Biochemist: How does a binder grip a site where exposed aromatic rings sit among charged side chains and bare loop backbone? The target is a bacterial YdhG-like domain-containing protein: MTNKVDEWYAKDRPWRAELLKLREVLKTTGLGEAFKWNGPCYTGGGGNICAVWSMKENCALAFFKGALLTDSEGVLAAPGANSRSMRTMRFTSVAQIEARADTIRAYAAEAIALEAAGAKVTFDADDLEPPGELTEALEDDPDLREAFDALTPGRRRGWMLHFAGAKQAATRARRVEKARPLILAGKGYNER

The starting design is an 89-residue minibinder: MSFEDFFSDGPYLDEEEFVRNTLLIAADMAFKDYYEERKAAGKEVTEEDIIDFLFLFIYQHKLNVDEAYSIYYDFVYGYNKFLEEEDAQ

Here is the predicted structure of the unmutated complex.
């Protein structure tokens, strides 16, 4: 029976020598090796820790909760502008990976410890405060209050974010007013 | 997991595909935490709950329309299949 991770690393893909060096370093970290999301995934502390990628311009090592890492060497970057949790190291040579091997091991150890401790990336809770226009409507309308409170937490948050996204109070109030029949029907924002 | 079937399987990823895959992984990990919390509380997870979760994820991560569409249908379809497999156990 062929191991999917072994097959992935054996394929003739860009950066194969670099990916094999990364695998060698990762095998020294105590991480488990699994296959998830169509690629190698490294596990520890009871969860998913990091993964490797073959990309056109580089290979990458990505820590799923990299935002929690201290990153004392300053070598992590977000994959994209909206990446709130994942952080990456990018490589274009075996020598770059060899130079970072101790850093990779240290970051993996930190990530394992954080996962074992149950650490989670949190988003700014200040962005989720209910706008005053919603609070007023709920105070003034017991049927709306009951229906809003019966929504799932995600649906409540979706409505709150929709209302708060308007810069003007009059617009927020109109959004709350228009939402009433949908909330009474138990629906979330942008739900069909 | 049927969710894994929607990730790109080319010899390499361009930057756009990489970012999409990282967003979909983030959504997958967050959803599995949500699912386990619901299961531990004795609550069902329906397709409506999957859609509600994904809407919140899109908003919290400030995804634009193109980013949202790049993951939306694959996520919803993949987790409906996941729920079917869990219910069969």
């Amino acid at each position: 029976m062929t191991n999917k991770v072994d097959e992935w690393y054996a394929k003739d893909r860009p950066w194969r020598a670099e990916l094999l060096k990364l695998r060698e370093v990762l095998k020294t970290t105590g991480l488990g090796e699994a296959f998830k999301w169509n690629g190698p995934c490294y596990t520890g502390g009871g969860g998913n820790i990091c993964a490797v990628w073959s990309m056109k311009e580089n290979c990458a090592l990505a820590f799923f909760k990299g935002a929690l890492l201290t990153d004392s060497e300053g070598v992590l970057a977000a994959p994209g502008a909206n990446s709130r949790s994942m952080r990456t190291m990018r490589f274009t040579s075996v020598a770059q990976i060899e130079a970072r091997a101790d850093t990779i091991r240290a970051y993996a150890a930190e990530a394992i410890a954080l996962e074992a401790a149950g650490a989670k990336v949190t988003f700014d809770a200040d962005d989720l405060e209910p706008p005053g226009e919603l609070t007023e409507a709920l105070e003034d309308d017991p049927d709306l209050r009951e229906a809003f409170d019966a929504l799932t937490p995600g649906r409540r948050r979706g409505w709150m974010l929709h209302f708060a996204g308007a810069k003007q109070a009059a617009t927020r109030a109109r959004r709350v007013e228009k939402a009433r029949p949908l909330i009474l029907a138990g629906k979330g924002y942008n739900e069909r | 997991m049927s969710f894994e079937d929607f990730f790109s399987d080319g010899p390499y990823l361009d930057e756009e595909e990489f970012v999409r895959n990282t967003l979909l992984i983030a959504a997958d990990m967050a959803f599995k935490d949500y699912y386990e919390e619901r299961k531990a509380a004795g609550k069902e997870v329906t397709e409506e709950d999957i859609i509600d979760f994904l809407f919140l994820f899109i908003y919290q991560h400030k995804l634009n329309v193109d980013e949202a569409y790049s993951i939306y249908y694959d996520f919803v379809y993949g987790y409906n299949k996941f729920l079917e497999e869990e219910d069969a156990q």

Structural biologist: It has to cover greasy surfaces without leaving polar groups unpartnered. All the structures here, and every verdict on whether binding rises, falls or holds, are computed rather than measured. Each step modifies the running best, and residues are the binder's unless I assign them to the target.

Biochemist: If L23G+I25G+K62Y+E67V were built, would it beat the starting design?

Structural biologist: Probably not; it is predicted to fall short, so the start stays. Ile25, in the first helix, rests against the target's Trp37, Trp53 and Phe64, whereas glycine only grazes that first tryptophan, and the binder shifts. Two glycines plausibly cost both packing and helix stability, though the other swaps may contribute.

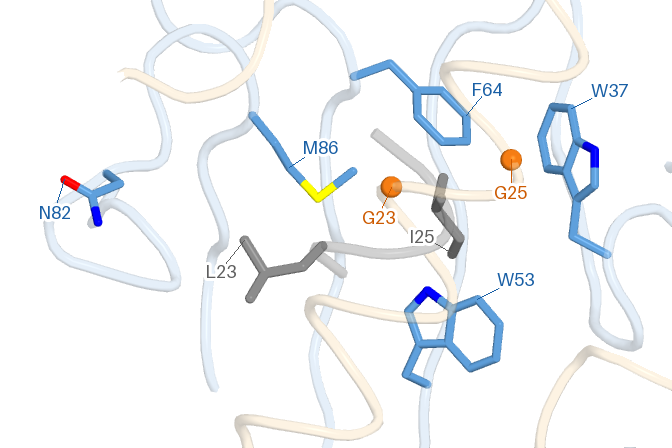
I25G and L23G, with old side chains gray, new residues orange, and target residues including Trp37, Trp53 and Phe64 blue. The close-ups each come from a single predicted structure, whose polar contacts are dashed; the description keeps to bonds found in a majority of the models.

Biochemist: Can F3M+E15D be regarded as beneficial?

Structural biologist: No, it is predicted to be inconsequential and isn't kept. Asp15, although shorter than glutamate, preserves the first helix's salt bridge to target Arg90, and loop residue Phe3 has little contact to lose.

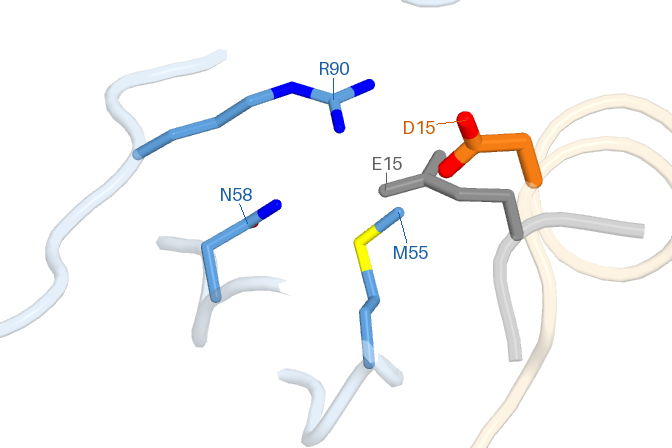
E15D beside target Met55, Asn58 and Arg90.

Biochemist: Tell me if S8T+P11W compromises binding.

Structural biologist: No, predicted binding is intact but no better, so the start stays. In the opening loop, Ser8 and Pro11 make backbone hydrogen bonds to target Asn38 and Arg13. Both bonds go, but Trp11 lies against target Lys11 and Arg13, and salt bridges appear elsewhere, perhaps compensating.

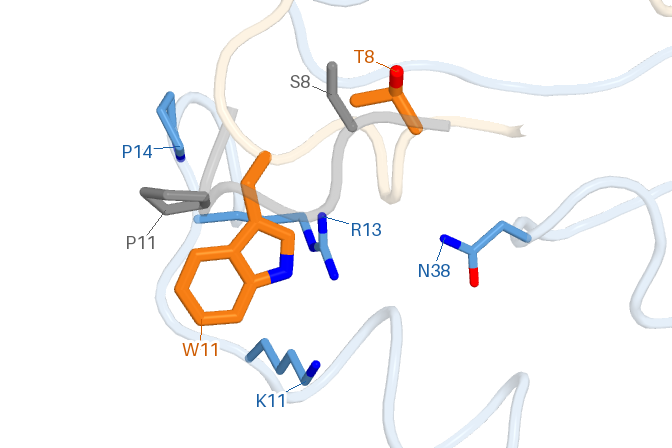
P11W and S8T near target Lys11, Arg13 and Asn38.

Biochemist: Say whether V19E+F55N hurts or helps.

Structural biologist: It helps in the prediction and becomes the running best. In the second helix, Asn55 trades phenylalanine's packing against target Tyr189 and Asn190 for a hydrogen bond to the backbone of target Gly154. The third helix's Asp66 and Tyr69 now engage that tyrosine, while Glu19 in the first helix settles against target Gly80. Neither swap can take sole credit.

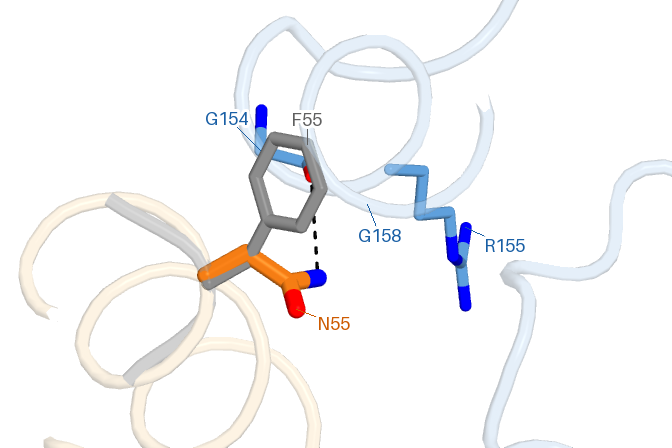
F55N near target Gly154, Arg155 and Gly158, with the old binder laid onto the new pose.

Biochemist: Might S8P+K32Q+V65I make this a weaker binder?

Structural biologist: Not weaker; it is predicted to be stronger, and all three carry forward. Ile65, in the third helix, keeps valine's contacts with target Leu161, His162 and Tyr189 and also reaches target Gly158, suggesting a fuller fit. Pro8 and Gln32 add no contacts themselves, but Glu19 gains hydrogen bonds to the target's backbone at Ala81 and Asn82.

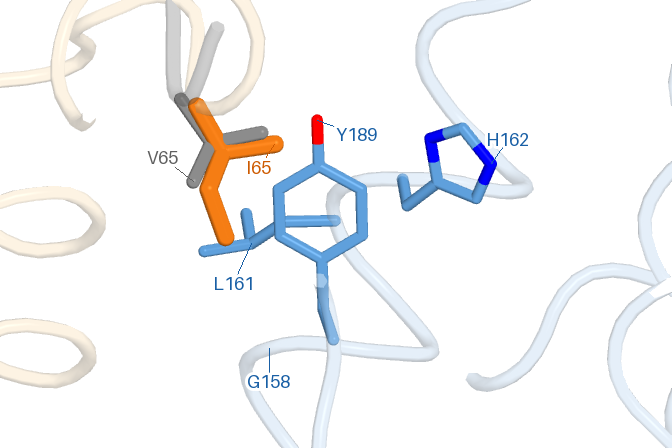
V65I among target Gly158, Leu161, His162 and Tyr189.

Biochemist: How should F7Y+I51M rank against the running best?

Structural biologist: Below it in predicted binding, so it is dropped. Tyr7 reproduces phenylalanine's loop contacts with target Trp37 and Asn38. Met51, in the second helix, loses isoleucine's contact with target Arg155, and Tyr69 leaves target Tyr189, so the cost may lie there.

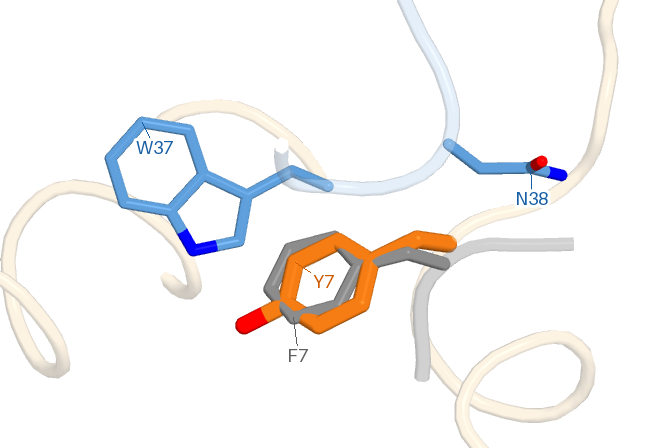
F7Y beside target Trp37 and Asn38.

Biochemist: If D9F+F18P+I51L+L56Y were built, would it beat the running best?

Structural biologist: Probably not; it is predicted to fall far short and is discarded. No reliable bound arrangement emerges, so I can only reason from the old contacts. Phe18 nestles among target Trp53, Met55, Pro79 and Thr88; proline removes that ring and probably disrupts the first helix. Phe9 also cannot make aspartate's salt bridges to target Lys11 and Arg13.

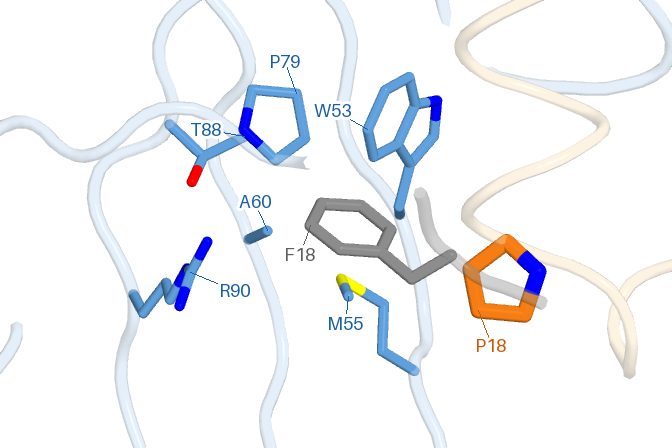
F18P with target Trp53, Met55, Pro79 and Thr88.

Biochemist: Can L13I+D28Q+E48Q be regarded as beneficial?

Structural biologist: No, it is predicted to be strongly detrimental and is set aside. Glu48, in the second helix, pairs with target Arg155, while neutral glutamine finds no lasting partner. Gln28 keeps its hydrogen bond to target Trp37 but loses the packing, and Ile13 retains its loop contacts. Asp9's salt bridges also vanish, so lost charge pairing may contribute.

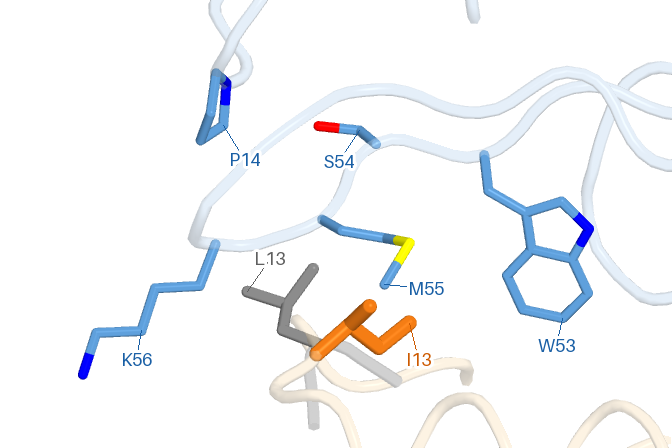
L13I near target Trp53, Met55 and Lys56.

Biochemist: Tell me if D14V+E15A+F18Y+I65F compromises binding.

Structural biologist: Yes, predicted binding is severely compromised, and nothing is kept. The binder cannot be placed with any certainty. Ala15 cannot pair with target Arg90, and Tyr18 and Phe65 may crowd sites that are already filled, but these possibilities cannot be separated.

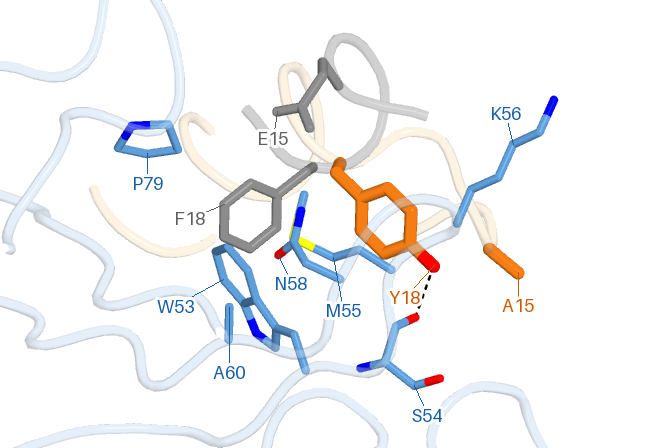
F18Y and E15A with target Trp53, Met55, Asn58 and Pro79.

Biochemist: Say whether E15Q+E19L+D52E+Y59F hurts or helps.

Structural biologist: It hurts predicted binding, so the running best stands. In the second helix, Phe59 loses tyrosine's hydrogen bond to target Asp127, and the longer Glu52 loses aspartate's bonds to target Thr152 and Gly154. Gln15 gives up the salt bridge to target Arg90, and Leu19 cannot bond to the target's backbone as glutamate does. These polar losses probably add up.

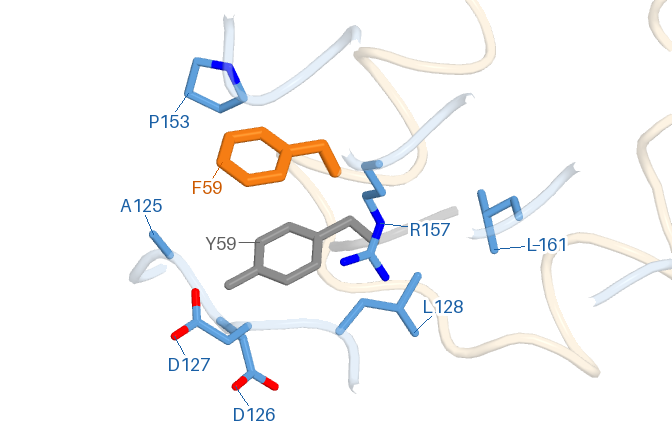
Y59F among target Asp127, Leu128, Pro153 and Arg157.

Biochemist: Might D33E+E44P+A68S+N80L make this a weaker binder?

Structural biologist: Stronger, in fact, by prediction, and this becomes the running best. Asp33, in the first helix, only brushes target Lys120, while glutamate, one carbon longer, forms a salt bridge. The other three positions have no lasting target contact, though they could help by shaping the binder.

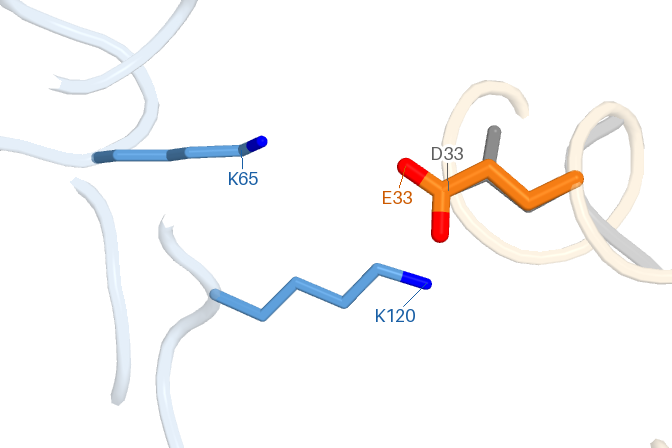
D33E near target Lys65 and Lys120.

Biochemist: How should R38M+L56D+N64D rank against the running best?

Structural biologist: Below it, as modelled, so it isn't adopted. Leu56, in the second helix, leans on target Arg157, and Asp56 forms a salt bridge there instead. Arginine also offers a nonpolar stem, and covering it may be worth more than a charge pair that must shed water. Positions 38 and 64 stay clear of the target.

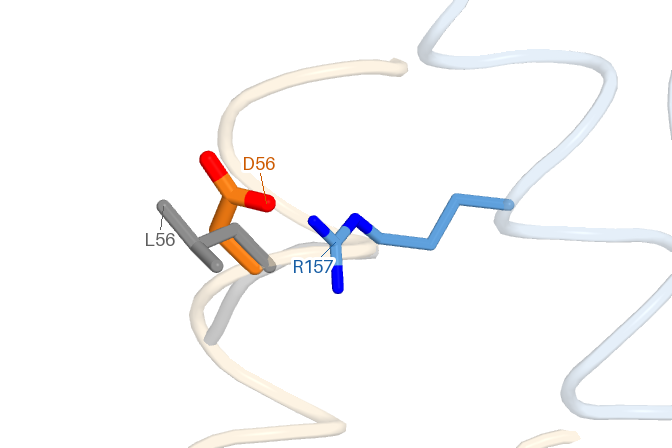
L56D beside target Arg157.

Biochemist: If D9V+N55H+H61I were built, would it beat the running best?

Structural biologist: Probably not; it is expected to bind far more weakly and is dropped. Val9 forfeits the salt bridges to target Lys11 and Arg13. His55 still touches target Gly154 but lacks asparagine's hydrogen bond. At the second helix's end, Ile61 loses histidine's close fit against target Arg84 and Phe123. Any of these could matter.

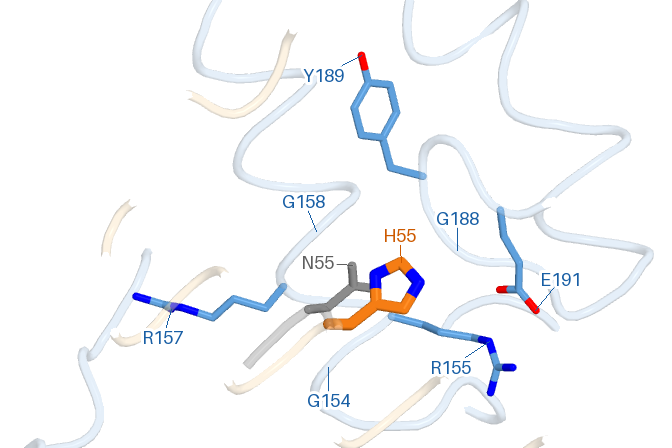
N55H near target Gly154, Arg155 and Gly188.

Biochemist: Can F3Y+F18R+Q60A be regarded as beneficial?

Structural biologist: No, it is computed to be detrimental and isn't kept. Arg18 preserves much of phenylalanine's packing, but loses target Thr88 and brings positive charge close to target Arg90. That repulsion is a plausible cause, since Ala60 retains glutamine's contacts and Tyr3 merely skims target Trp37.

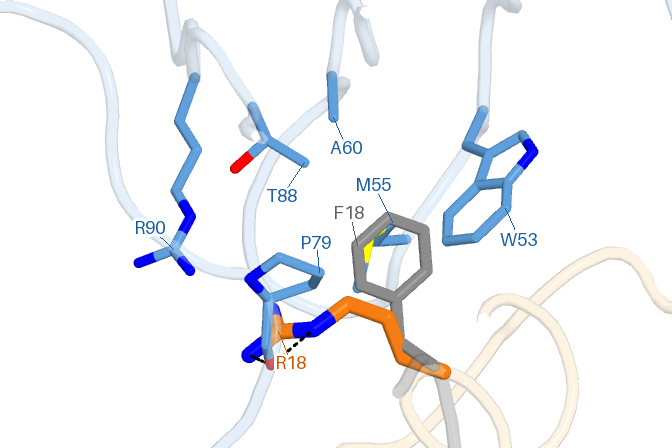
F18R among target Trp53, Met55, Pro79 and Arg90.

Biochemist: Tell me if L56D+E86K compromises binding.

Structural biologist: Yes, predicted binding is compromised, and the running best stays. Asp56 again replaces packing with a salt bridge to target Arg157, while position 86 in the third helix is off the interface. Two setbacks with different companion swaps strengthen the suspicion that leucine suits this spot better.

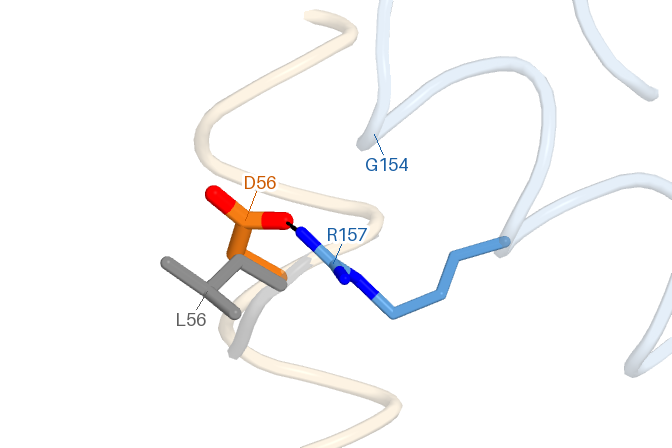
L56D near target Gly154 and Arg157.

Biochemist: Say whether P11D+L23I+D28Q+N55Y hurts or helps.

Structural biologist: Neither, by prediction, so it isn't carried forward. Tyr55 exchanges asparagine's bond to target Gly154 for broader packing and a bond to the backbone of target Tyr189. Asp11 pairs with target Lys11 as Asp9 loses its salt bridges, while Ile23 and Gln28 preserve existing contacts. The trades appear to balance.

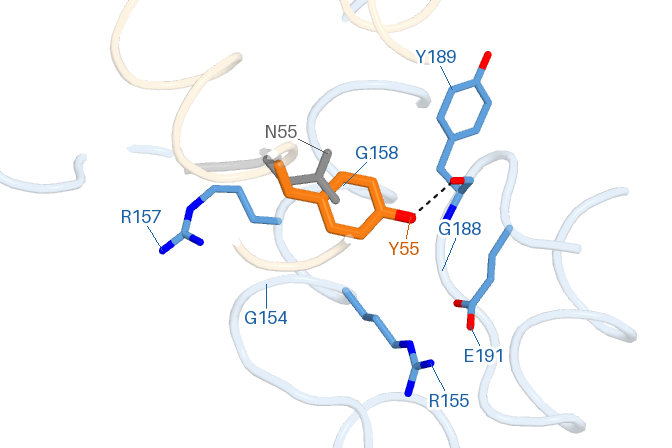
N55Y among target Gly154, Arg155, Gly188 and Tyr189.

Biochemist: Which design is best overall?

Structural biologist: The one combining V19E+F55N, S8P+K32Q+V65I and D33E+E44P+A68S+N80L. It has a confidently modelled interface and is predicted to bind far better than the start: MSFEDFFPDGPYLDEEEFERNTLLIAADMAFQEYYEERKAAGKPVTEEDIIDFLNLFIYQHKLNIDESYSIYYDFVYGYLKFLEEEDAQ

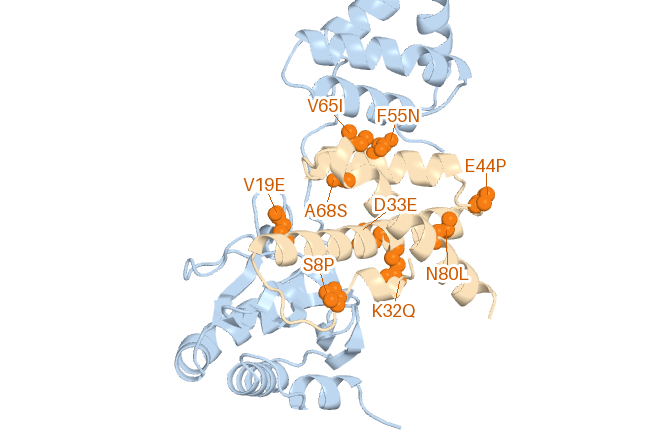
The final complex, with the target pale blue, the binder pale orange and side chains that differ from the start as orange spheres.

Biochemist: So what does this target want from a binder?

Structural biologist: The predictions favor nonpolar cover for the target's Trp37, Trp53 and Phe64, supplied by Phe18, Ile25 and Met29, along with Leu56 against target Arg157 and Ile65 beside target Leu161. Around these, they favor acids at 15, 33 and 48, facing target Arg90, Lys120 and Arg155, and an acid in the opening loop near target Lys11. Glu19, Asp52, Asn55 and Tyr59 supply hydrogen bonds, many to the target's backbone, and His61 fits against target Arg84 and Phe123. Aspartate at 15 and tyrosine at 55 appear tolerated.

Because the swaps come in groups, individual preferences remain inferences. Still, the predictions argue against glycine or proline on the first helix's binding face, positive charge near target Arg90, stripping several polar contacts together, and trading Leu56's packing for a salt bridge.